# Antibody mutations against a histidine-containing phosphotransfer protein

The target is a histidine-containing phosphotransfer protein from the grass family, Poaceae.

Target sequence: MDAATQLTALLNNMFATGLLDEQFQQLQMLQDPSAPDFVSEVVTLFCQDGERIIGELAKLLEKPTVDFDRVDAFVHQLKGSSASVGAQKVKNTCVQFREVCQLKSRDGCLKTLDLVRTEFYDLRGKFQTMLQLEKHIQGFK

Starting antibody Fv, with its heavy (H:) and light (L:) chains each numbered sequentially: VH: QVQLVQSGAEVKKPGASVKVSCKAFGYDFTDGFSHWVRQAPGQGLEWVGWIMIIFDLTRYAQKFQGRVTMTRDTSISTAYMELSRLRSDDTAVYYCARTRAELVEQYYPYWGQGTMVTVSS VL: DIQMTQSPSSVSASVGDRVTIACQASQSVSSYLNWYQQRPGKAPQLLIYKASTLQSGVPSRFSGSGSGTDFTLTINSLQPEDFATYYCQQGYSHPFTFGGGTKLEIK

Predicted complex (target, then binder):
Amino acid sequence: MDAATQLTALLNNMFATGLLDEQFQQLQMLQDPSAPDFVSEVVTLFCQDGERIIGELAKLLEKPTVDFDRVDAFVHQLKGSSASVGAQKVKNTCVQFREVCQLKSRDGCLKTLDLVRTEFYDLRGKFQTMLQLEKHIQGFK
Amino acid sequence: QVQLVQSGAEVKKPGASVKVSCKAFGYDFTDGFSHWVRQAPGQGLEWVGWIMIIFDLTRYAQKFQGRVTMTRDTSISTAYMELSRLRSDDTAVYYCARTRAELVEQYYPYWGQGTMVTVSS
Amino acid sequence: DIQMTQSPSSVSASVGDRVTIACQASQSVSSYLNWYQQRPGKAPQLLIYKASTLQSGVPSRFSGSGSGTDFTLTINSLQPEDFATYYCQQGYSHPFTFGGGTKLEIK
Repeated sequence: MDAATQLTALLNNMFATGLLDEQFQQLQMLQDPSAPDFVSEVVTLFCQDGERIIGELAKLLEKPTVDFDRVDAFVHQLKGSSASVGAQKVKNTCVQFREVCQLKSRDGCLKTLDLVRTEFYDLRGKFQTMLQLEKHIQGFK
Repeated sequence: QVQLVQSGAEVKKPGASVKVSCKAFGYDFTDGFSHWVRQAPGQGLEWVGWIMIIFDLTRYAQKFQGRVTMTRDTSISTAYMELSRLRSDDTAVYYCARTRAELVEQYYPYWGQGTMVTVSS
Repeated sequence: DIQMTQSPSSVSASVGDRVTIACQASQSVSSYLNWYQQRPGKAPQLLIYKASTLQSGVPSRFSGSGSGTDFTLTINSLQPEDFATYYCQQGYSHPFTFGGGTKLEIK
């Protein structure tokens, strides 16, 4: 099965399972011959931001006294970058995260952090596969 | 209510640099793209480049590549355009413009008031 | 780069007239064609996006049509406040180029 067919199947699965929404399609429309790396650059930046933010959230929630204002600020950042790339599941879990943060529920934040971590790393793995398939299509490794 | 407020007029000598600011009010500054468009006196509109605010990701028209830098400071909701090695034909009004937040269609419902940059000996 | 050609470059018309402005792209831009009005000394103002969708607050006498490479802006029953320069702009691909403008003068 060639790389182009595999890429189509991967993206169809990501949309069908709600991992991505229509915002991702809008990013793809901004990529043209004059900006051929646009989607890959956005995806790379999103993954870097997400890893950093999830790490910072874990550190904040491990402390005996939780600074919920700082937790909320990081969750807001992750929600924003998720919305920008069309990461629907991660975005929706960030909405839930902000709600439990507003209630100042440490246990709610920890549960929601576990969920967003799972969803983010699933997405990140699929994005890495997408980028490798795109390189094969372009003739790079 | 969305509003873009730009820095004041500048007079520069050839070879200098200019940095124009564009402060945003009334929306989430990190949504979408900030574009820069210029207009020489008596002339039409010319696209200079864009910055995707949330990721600090930029693209410039080929004509300006190597001379323009677009940045932003999210803590004060401000976008910047810096143009270096100024020439007399860089004399123009420089506008910041913003997309609606959605990414697909690059159209500009929001514009700053413009910043006149005059380059003269 | 996609070149945008507007015609006419200028037009004089009376209040109440119908005015049509054309915009042609050097290659297809699908429906990603926008129209702006610029009054003297002011920033441009969005009139129409996606070829035919009227921006909120824009009077219904403005309309747009076309797809692909050929687009028109129509002003029905011209009003004194419509004195301005009109620009088309393609939002399809980088760089997002503008037409040369059409100056509308009211008699």

All structures and binding changes described here are computed predictions, and none is a laboratory measurement.

## 1. H:F55I and L:Y32P

The mutant combining H:F55I and L:Y32P is predicted to bind far worse than the starting antibody, which remains the parent sequence. In the parent, H:Phe55 of CDR-H2 rests on a largely hydrophobic helical patch formed by target Val42, Leu45, Phe46, Ser81 and Val85, while L:Tyr32 of CDR-L1 lies against target Met29. The mutant loses both aromatic rings and cannot be placed reliably on the target. Either mutation could be responsible.

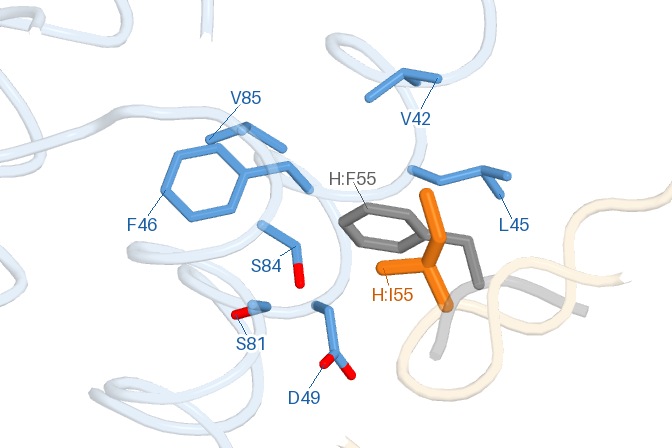
H:F55I is shown with the old side chain gray, the new one orange and target residues, including Val42, Leu45 and Phe46, blue. Here and below, any dashes link polar atoms that lie close in one sampled model; the text counts only contacts that most of the models share.

## 2. H:W50I and H:F55I

Pairing H:W50I with H:F55I is expected to hurt severely. H:Trp50, also in CDR-H2, covers target Leu30 and Phe38 in the parent sequence. Isoleucine keeps both positions hydrophobic but offers much less surface than a broad, flat ring. No trustworthy complex emerges, and the cost of losing tryptophan cannot be separated from that of losing phenylalanine.

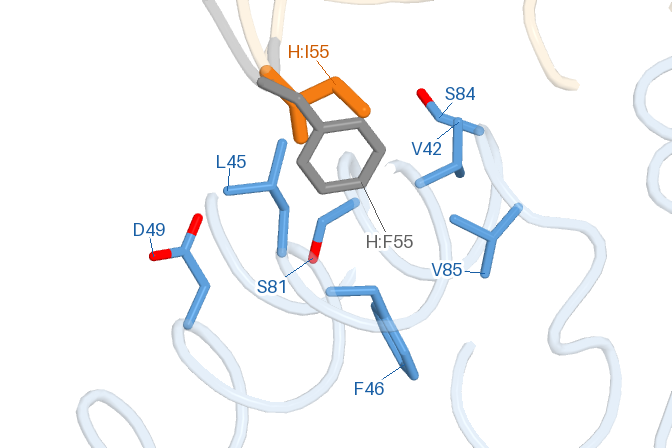
H:F55I appears beside target Val42, Leu45, Phe46 and Val85.

## 3. H:T30N and H:L103S

With H:T30N and H:L103S, predicted binding is about the same, and the parent sequence stays. Neither threonine nor asparagine at H:30 in CDR-H1 holds a steady contact. H:Leu103 in CDR-H3 only grazes target Gln23, Gln26, Leu27, Leu30 and Ser84, and serine just brushes Gln23, so there seems to be little packing to lose. Elsewhere, the salt bridge from H:Arg59 to target Glu41 disappears at no evident cost.

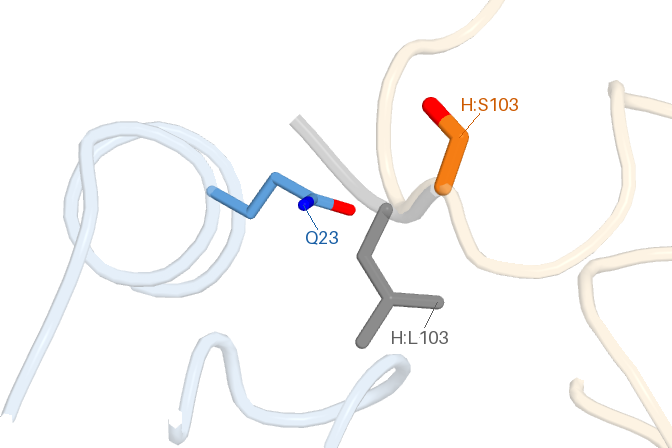
H:L103S is drawn near target Gln23, with the old binder overlaid on the new pose.

## 4. H:F55I

On its own, H:F55I is predicted to bind far worse. The phenylalanine's fit against target Val42, Leu45, Phe46, Ser81 and Val85 gives way to a complex too uncertain to interpret. This mutation is therefore enough to produce a loss like those of mutants 1 and 2, although their other mutations may also hurt. The patch probably needs the reach and shape of the ring as well as its hydrophobicity.

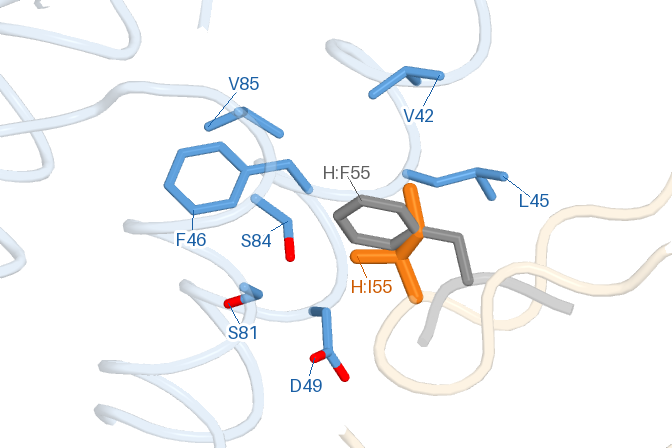
H:F55I faces target Val42, Leu45, Phe46 and Ser81.

## 5. H:F55V and H:R59N

Together, H:F55V and H:R59N are expected to hurt greatly. Valine branches near the backbone as isoleucine does and is smaller still, so it likely leaves the patch around target Phe46 poorly covered. Asparagine at H:59 in CDR-H2 lacks the positive charge that pairs arginine with target Glu41. Both explanations rest on the parent's contacts, because the mutant has no dependable placement.

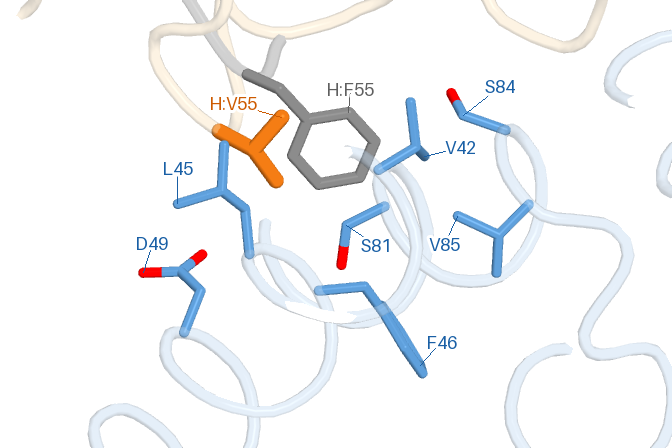
H:F55V is shown among target Val42, Leu45, Phe46 and Val85.

## 6. H:R59P

The H:R59P mutant is predicted to bind worse. Proline packs against target Phe38 but gives up the salt bridge to Glu41. Since mutant 3 loses that bridge without a clear penalty, the charge pair is unlikely to be the whole explanation. Proline also removes a backbone hydrogen-bond donor and restricts the chain, which may disturb CDR-H2.

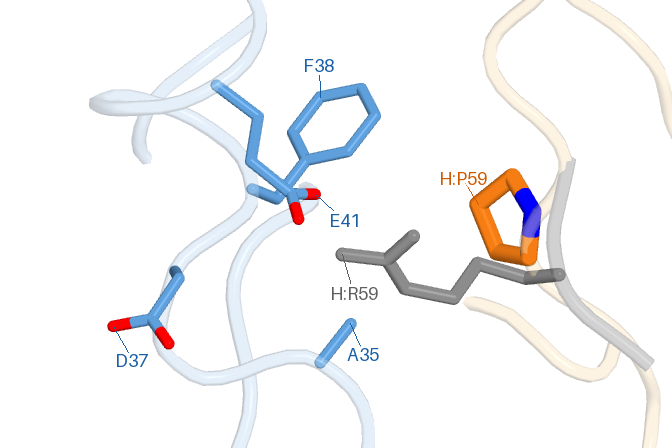
H:R59P is drawn with target Ala35, Asp37, Phe38 and Glu41.

## 7. H:I54V and H:L103I

Combining H:I54V and H:L103I makes no appreciable difference to predicted binding, and neither is kept. H:Ile54 in CDR-H2 lies against target Gly80 and Ser81, and the shorter valine retains Ser81. Isoleucine at H:103 only skims target Gln23, remaining as peripheral as leucine. These conservative mutations appear to spare the packing that matters.

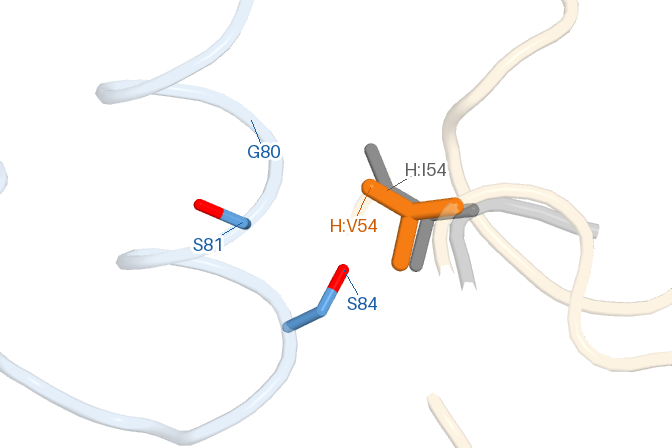
H:I54V sits beside target Gly80, Ser81 and Ser84.

## 8. H:F55L and L:Y32F

The mutant carrying H:F55L and L:Y32F is predicted to bind worse. Leucine at H:55 still meets target Val42, Leu45 and Phe46 but no longer reaches Ser81 or Val85. Phenylalanine at L:32 preserves the contact with target Met29. The reduced coverage at H:55 is the likelier cause, though neither mutation is tested alone.

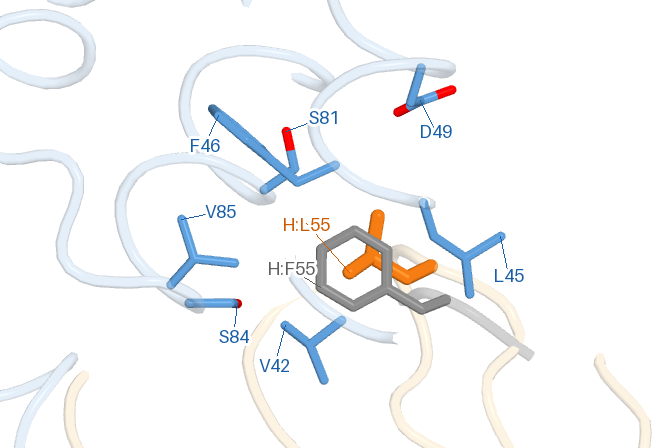
H:F55L is shown with target Val42, Leu45, Phe46, Ser81 and Val85.

## 9. H:L57N and H:R59D

Introducing H:L57N and H:R59D is expected to hurt badly. H:Leu57 in CDR-H2 nestles against target Phe38, Glu41, Val42 and Leu45, whereas polar asparagine makes only glancing contact with Phe38, Glu41 and Val42. Aspartate at H:59 loses the salt bridge and scarcely reaches the target loop at Ser34 and Ala35. Lost hydrophobic packing and a negative charge near an acidic surface may both contribute.

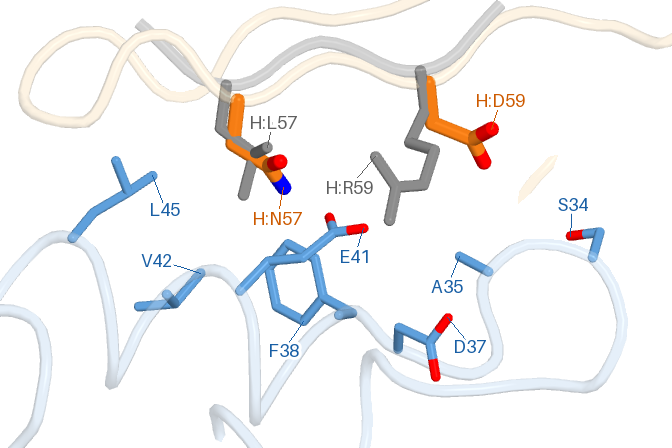
H:L57N and H:R59D appear with target Ser34, Ala35, Phe38, Glu41, Val42 and Leu45.

## 10. H:L103I

Alone, H:L103I leaves predicted binding essentially unchanged, so the parent sequence stands. Leucine's faint contacts around target Gln23 to Leu30 and Ser84 become a faint contact with Gln26. Along with mutants 3 and 7, this suggests that the side chain contributes little in this parent.

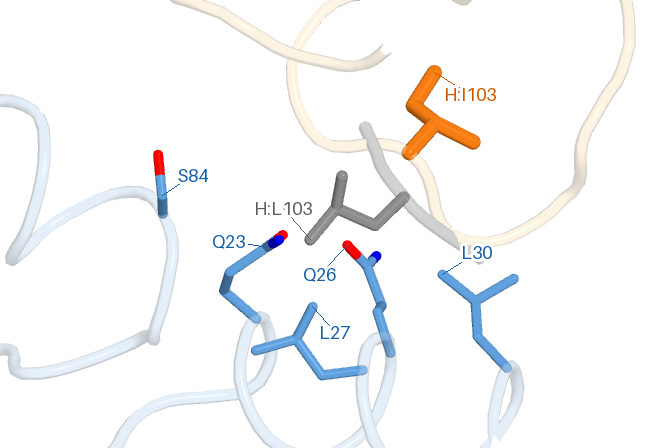
H:L103I is drawn near target Gln23, Gln26, Leu27, Leu30 and Ser84.

## 11. H:D28N and H:F55L

With H:D28N and H:F55L, the antibody is predicted to bind far worse. H:Asp28 in CDR-H1 lightly touches target His76, while asparagine has no lasting contact. Leucine at H:55 now holds only target Val42 and Leu45, and a new contact between H:Val104 and target Ser84 does not compensate. Losing target Phe46 could explain the larger drop than in mutant 8, but the accompanying mutations also differ.

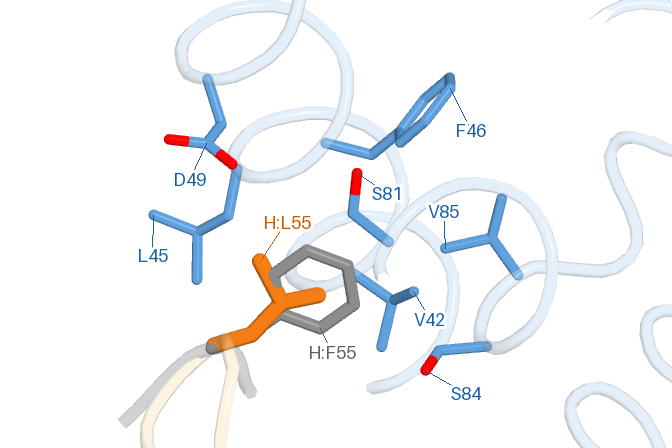
H:F55L is pictured alongside target Val42, Leu45 and Phe46.

## 12. H:V104Y and L:Y32I

The pair H:V104Y and L:Y32I is expected to help, and this mutant becomes the parent sequence. Valine at H:104 in CDR-H3 contacts target Gln26. Tyrosine extends that packing along the helix to Leu27 and Leu30 and hydrogen-bonds to the backbone of target Ser84. Isoleucine at L:32 loses the steady contact with target Met29, while L:Ser93 gains a hydrogen bond to target Asp32. The tyrosine's reach is a plausible benefit, but the light-chain mutation could also be responsible.

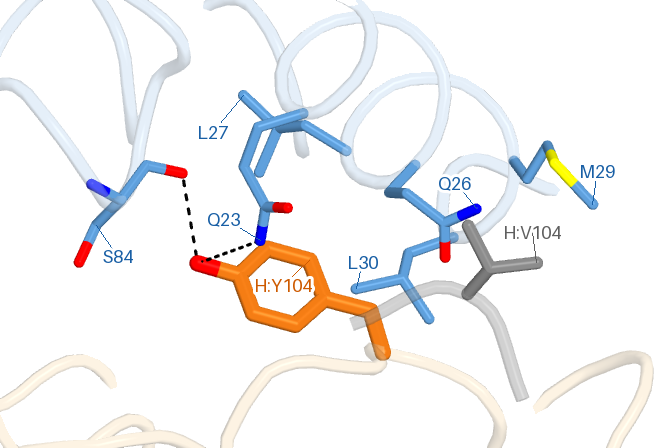
H:V104Y is shown with target Gln26, Leu27, Leu30 and Ser84.

## 13. H:D31T and H:Y104V

Adding H:D31T while restoring valine through H:Y104V gives a mutant predicted to bind better. It becomes the parent sequence, with L:Y32I retained. Aspartate at H:31 in CDR-H1 has no stable partner, whereas threonine settles against target Gly80, where the lack of a side chain allows a close approach to the helix. Valine at H:104 packs against target Gln23, Gln26 and Leu27, giving up Leu30 and the Ser84 hydrogen bond.

The interface also shifts elsewhere. H:Glu102 gains a salt bridge to target Lys79, packing against Ala83 and a backbone hydrogen bond to Gln23, while H:Phe33 leaves target Leu30 and H:Ile54 leaves Gly80. Neither mutation can take sole credit, but tyrosine at H:104 is evidently dispensable here.

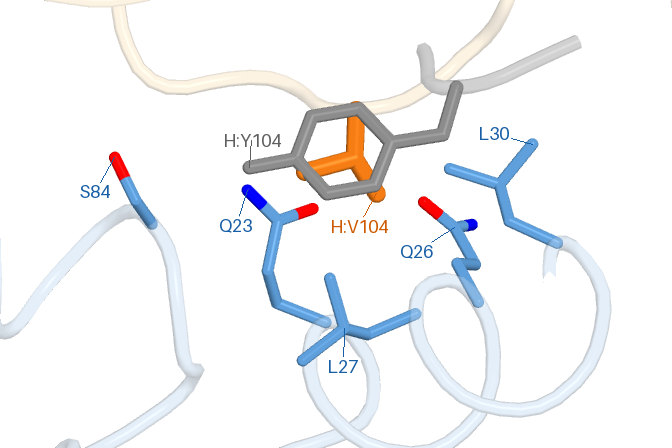
H:Y104V appears beside target Gln23, Gln26, Leu27, Leu30 and Ser84.

## 14. L:G91S

The single mutation L:G91S is expected to help and joins the parent sequence. Neither glycine nor serine at this CDR-L3 position keeps a target contact, so direct interactions do not explain the gain. Elsewhere, H:Phe33 regains target Leu30, H:Leu57 picks up Val42, and H:Arg59 hydrogen-bonds to the Leu30 backbone. H:Glu102 and H:Val104 lose contacts with target Gln23, and L:His94 loses a backbone hydrogen bond to target Asp32. Serine is less flexible than glycine and may act indirectly by steadying the loop.

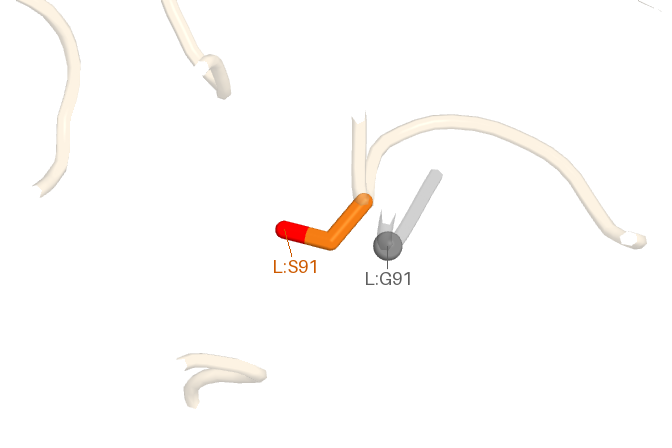
L:G91S is shown with no target residue near enough to draw.

## 15. H:L57V

For H:L57V, predicted binding is about level with the parent sequence, which keeps leucine. Valine holds target Phe38 and Glu41 but falls short of Val42 and Leu45. H:Met52 gains a contact with Val42, perhaps offsetting the loss. A smaller hydrophobic side chain thus seems acceptable here.

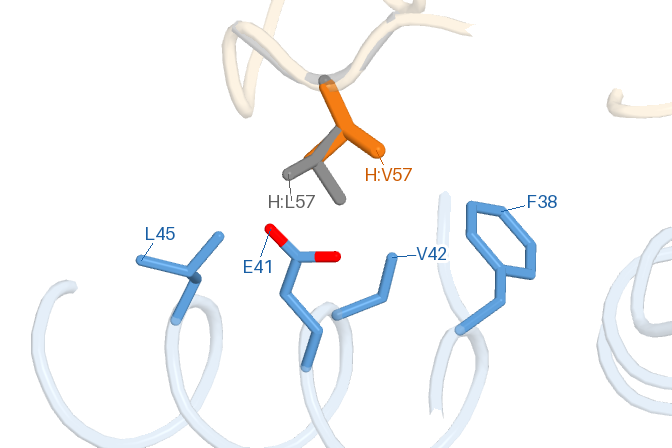
H:L57V is drawn with target Phe38, Glu41, Val42 and Leu45.

## 16. H:D28L

H:D28L is expected neither to help nor to hurt noticeably, and it is not carried forward. In the current parent sequence, aspartate hydrogen-bonds to target His76, whereas leucine packs against the same residue. One modest interaction appears to substitute for another.

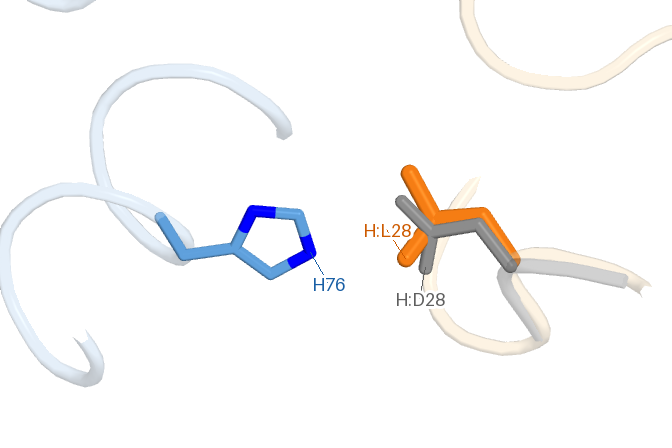
H:D28L is shown next to target His76.

## What the target wants from a binder

The best design is mutant 14, which carries H:D31T, L:Y32I and L:G91S. It is predicted to bind far better than the starting antibody, and its interface is modelled with confidence.

Final sequence: VH: QVQLVQSGAEVKKPGASVKVSCKAFGYDFTTGFSHWVRQAPGQGLEWVGWIMIIFDLTRYAQKFQGRVTMTRDTSISTAYMELSRLRSDDTAVYYCARTRAELVEQYYPYWGQGTMVTVSS VL: DIQMTQSPSSVSASVGDRVTIACQASQSVSSILNWYQQRPGKAPQLLIYKASTLQSGVPSRFSGSGSGTDFTLTINSLQPEDFATYYCQQSYSHPFTFGGGTKLEIK

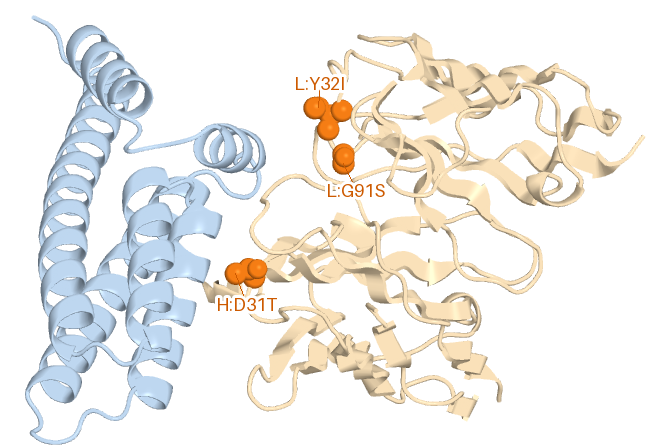
The final complex shows the target in pale blue and the binder in pale orange, with side chains that differ from the start as orange spheres.

The predictions most clearly favor phenylalanine at H:55, covering target Val42, Leu45, Phe46 and Ser81. Around it they favor hydrophobic side chains, with leucine or valine at H:57 and isoleucine or valine at H:54. H:Trp50 remains against target Phe38, though its contribution is never isolated. Arginine is preferred among the residues tried at H:59, and in the final model it forms a salt bridge with target Asp32 and a hydrogen bond to the Leu30 backbone.

Beyond CDR-H2, the favored design sets H:Thr31 against target Gly80, pairs H:Glu102 with target Lys79, and lays H:Val104 along target Gln26, Leu27, Leu30 and Ser84. L:Ile32 and L:Tyr92 meet target Met29 in this model, and serine at L:91 is favored over glycine despite having no steady contact. H:28 and H:103 each tolerate polar or hydrophobic side chains.

The predictions argue against aliphatic replacements for H:Phe55, proline at H:59, and the combination of a polar H:57 with an acidic H:59. They favor keeping the aromatic and hydrophobic center of CDR-H2 intact while varying the neighboring loops.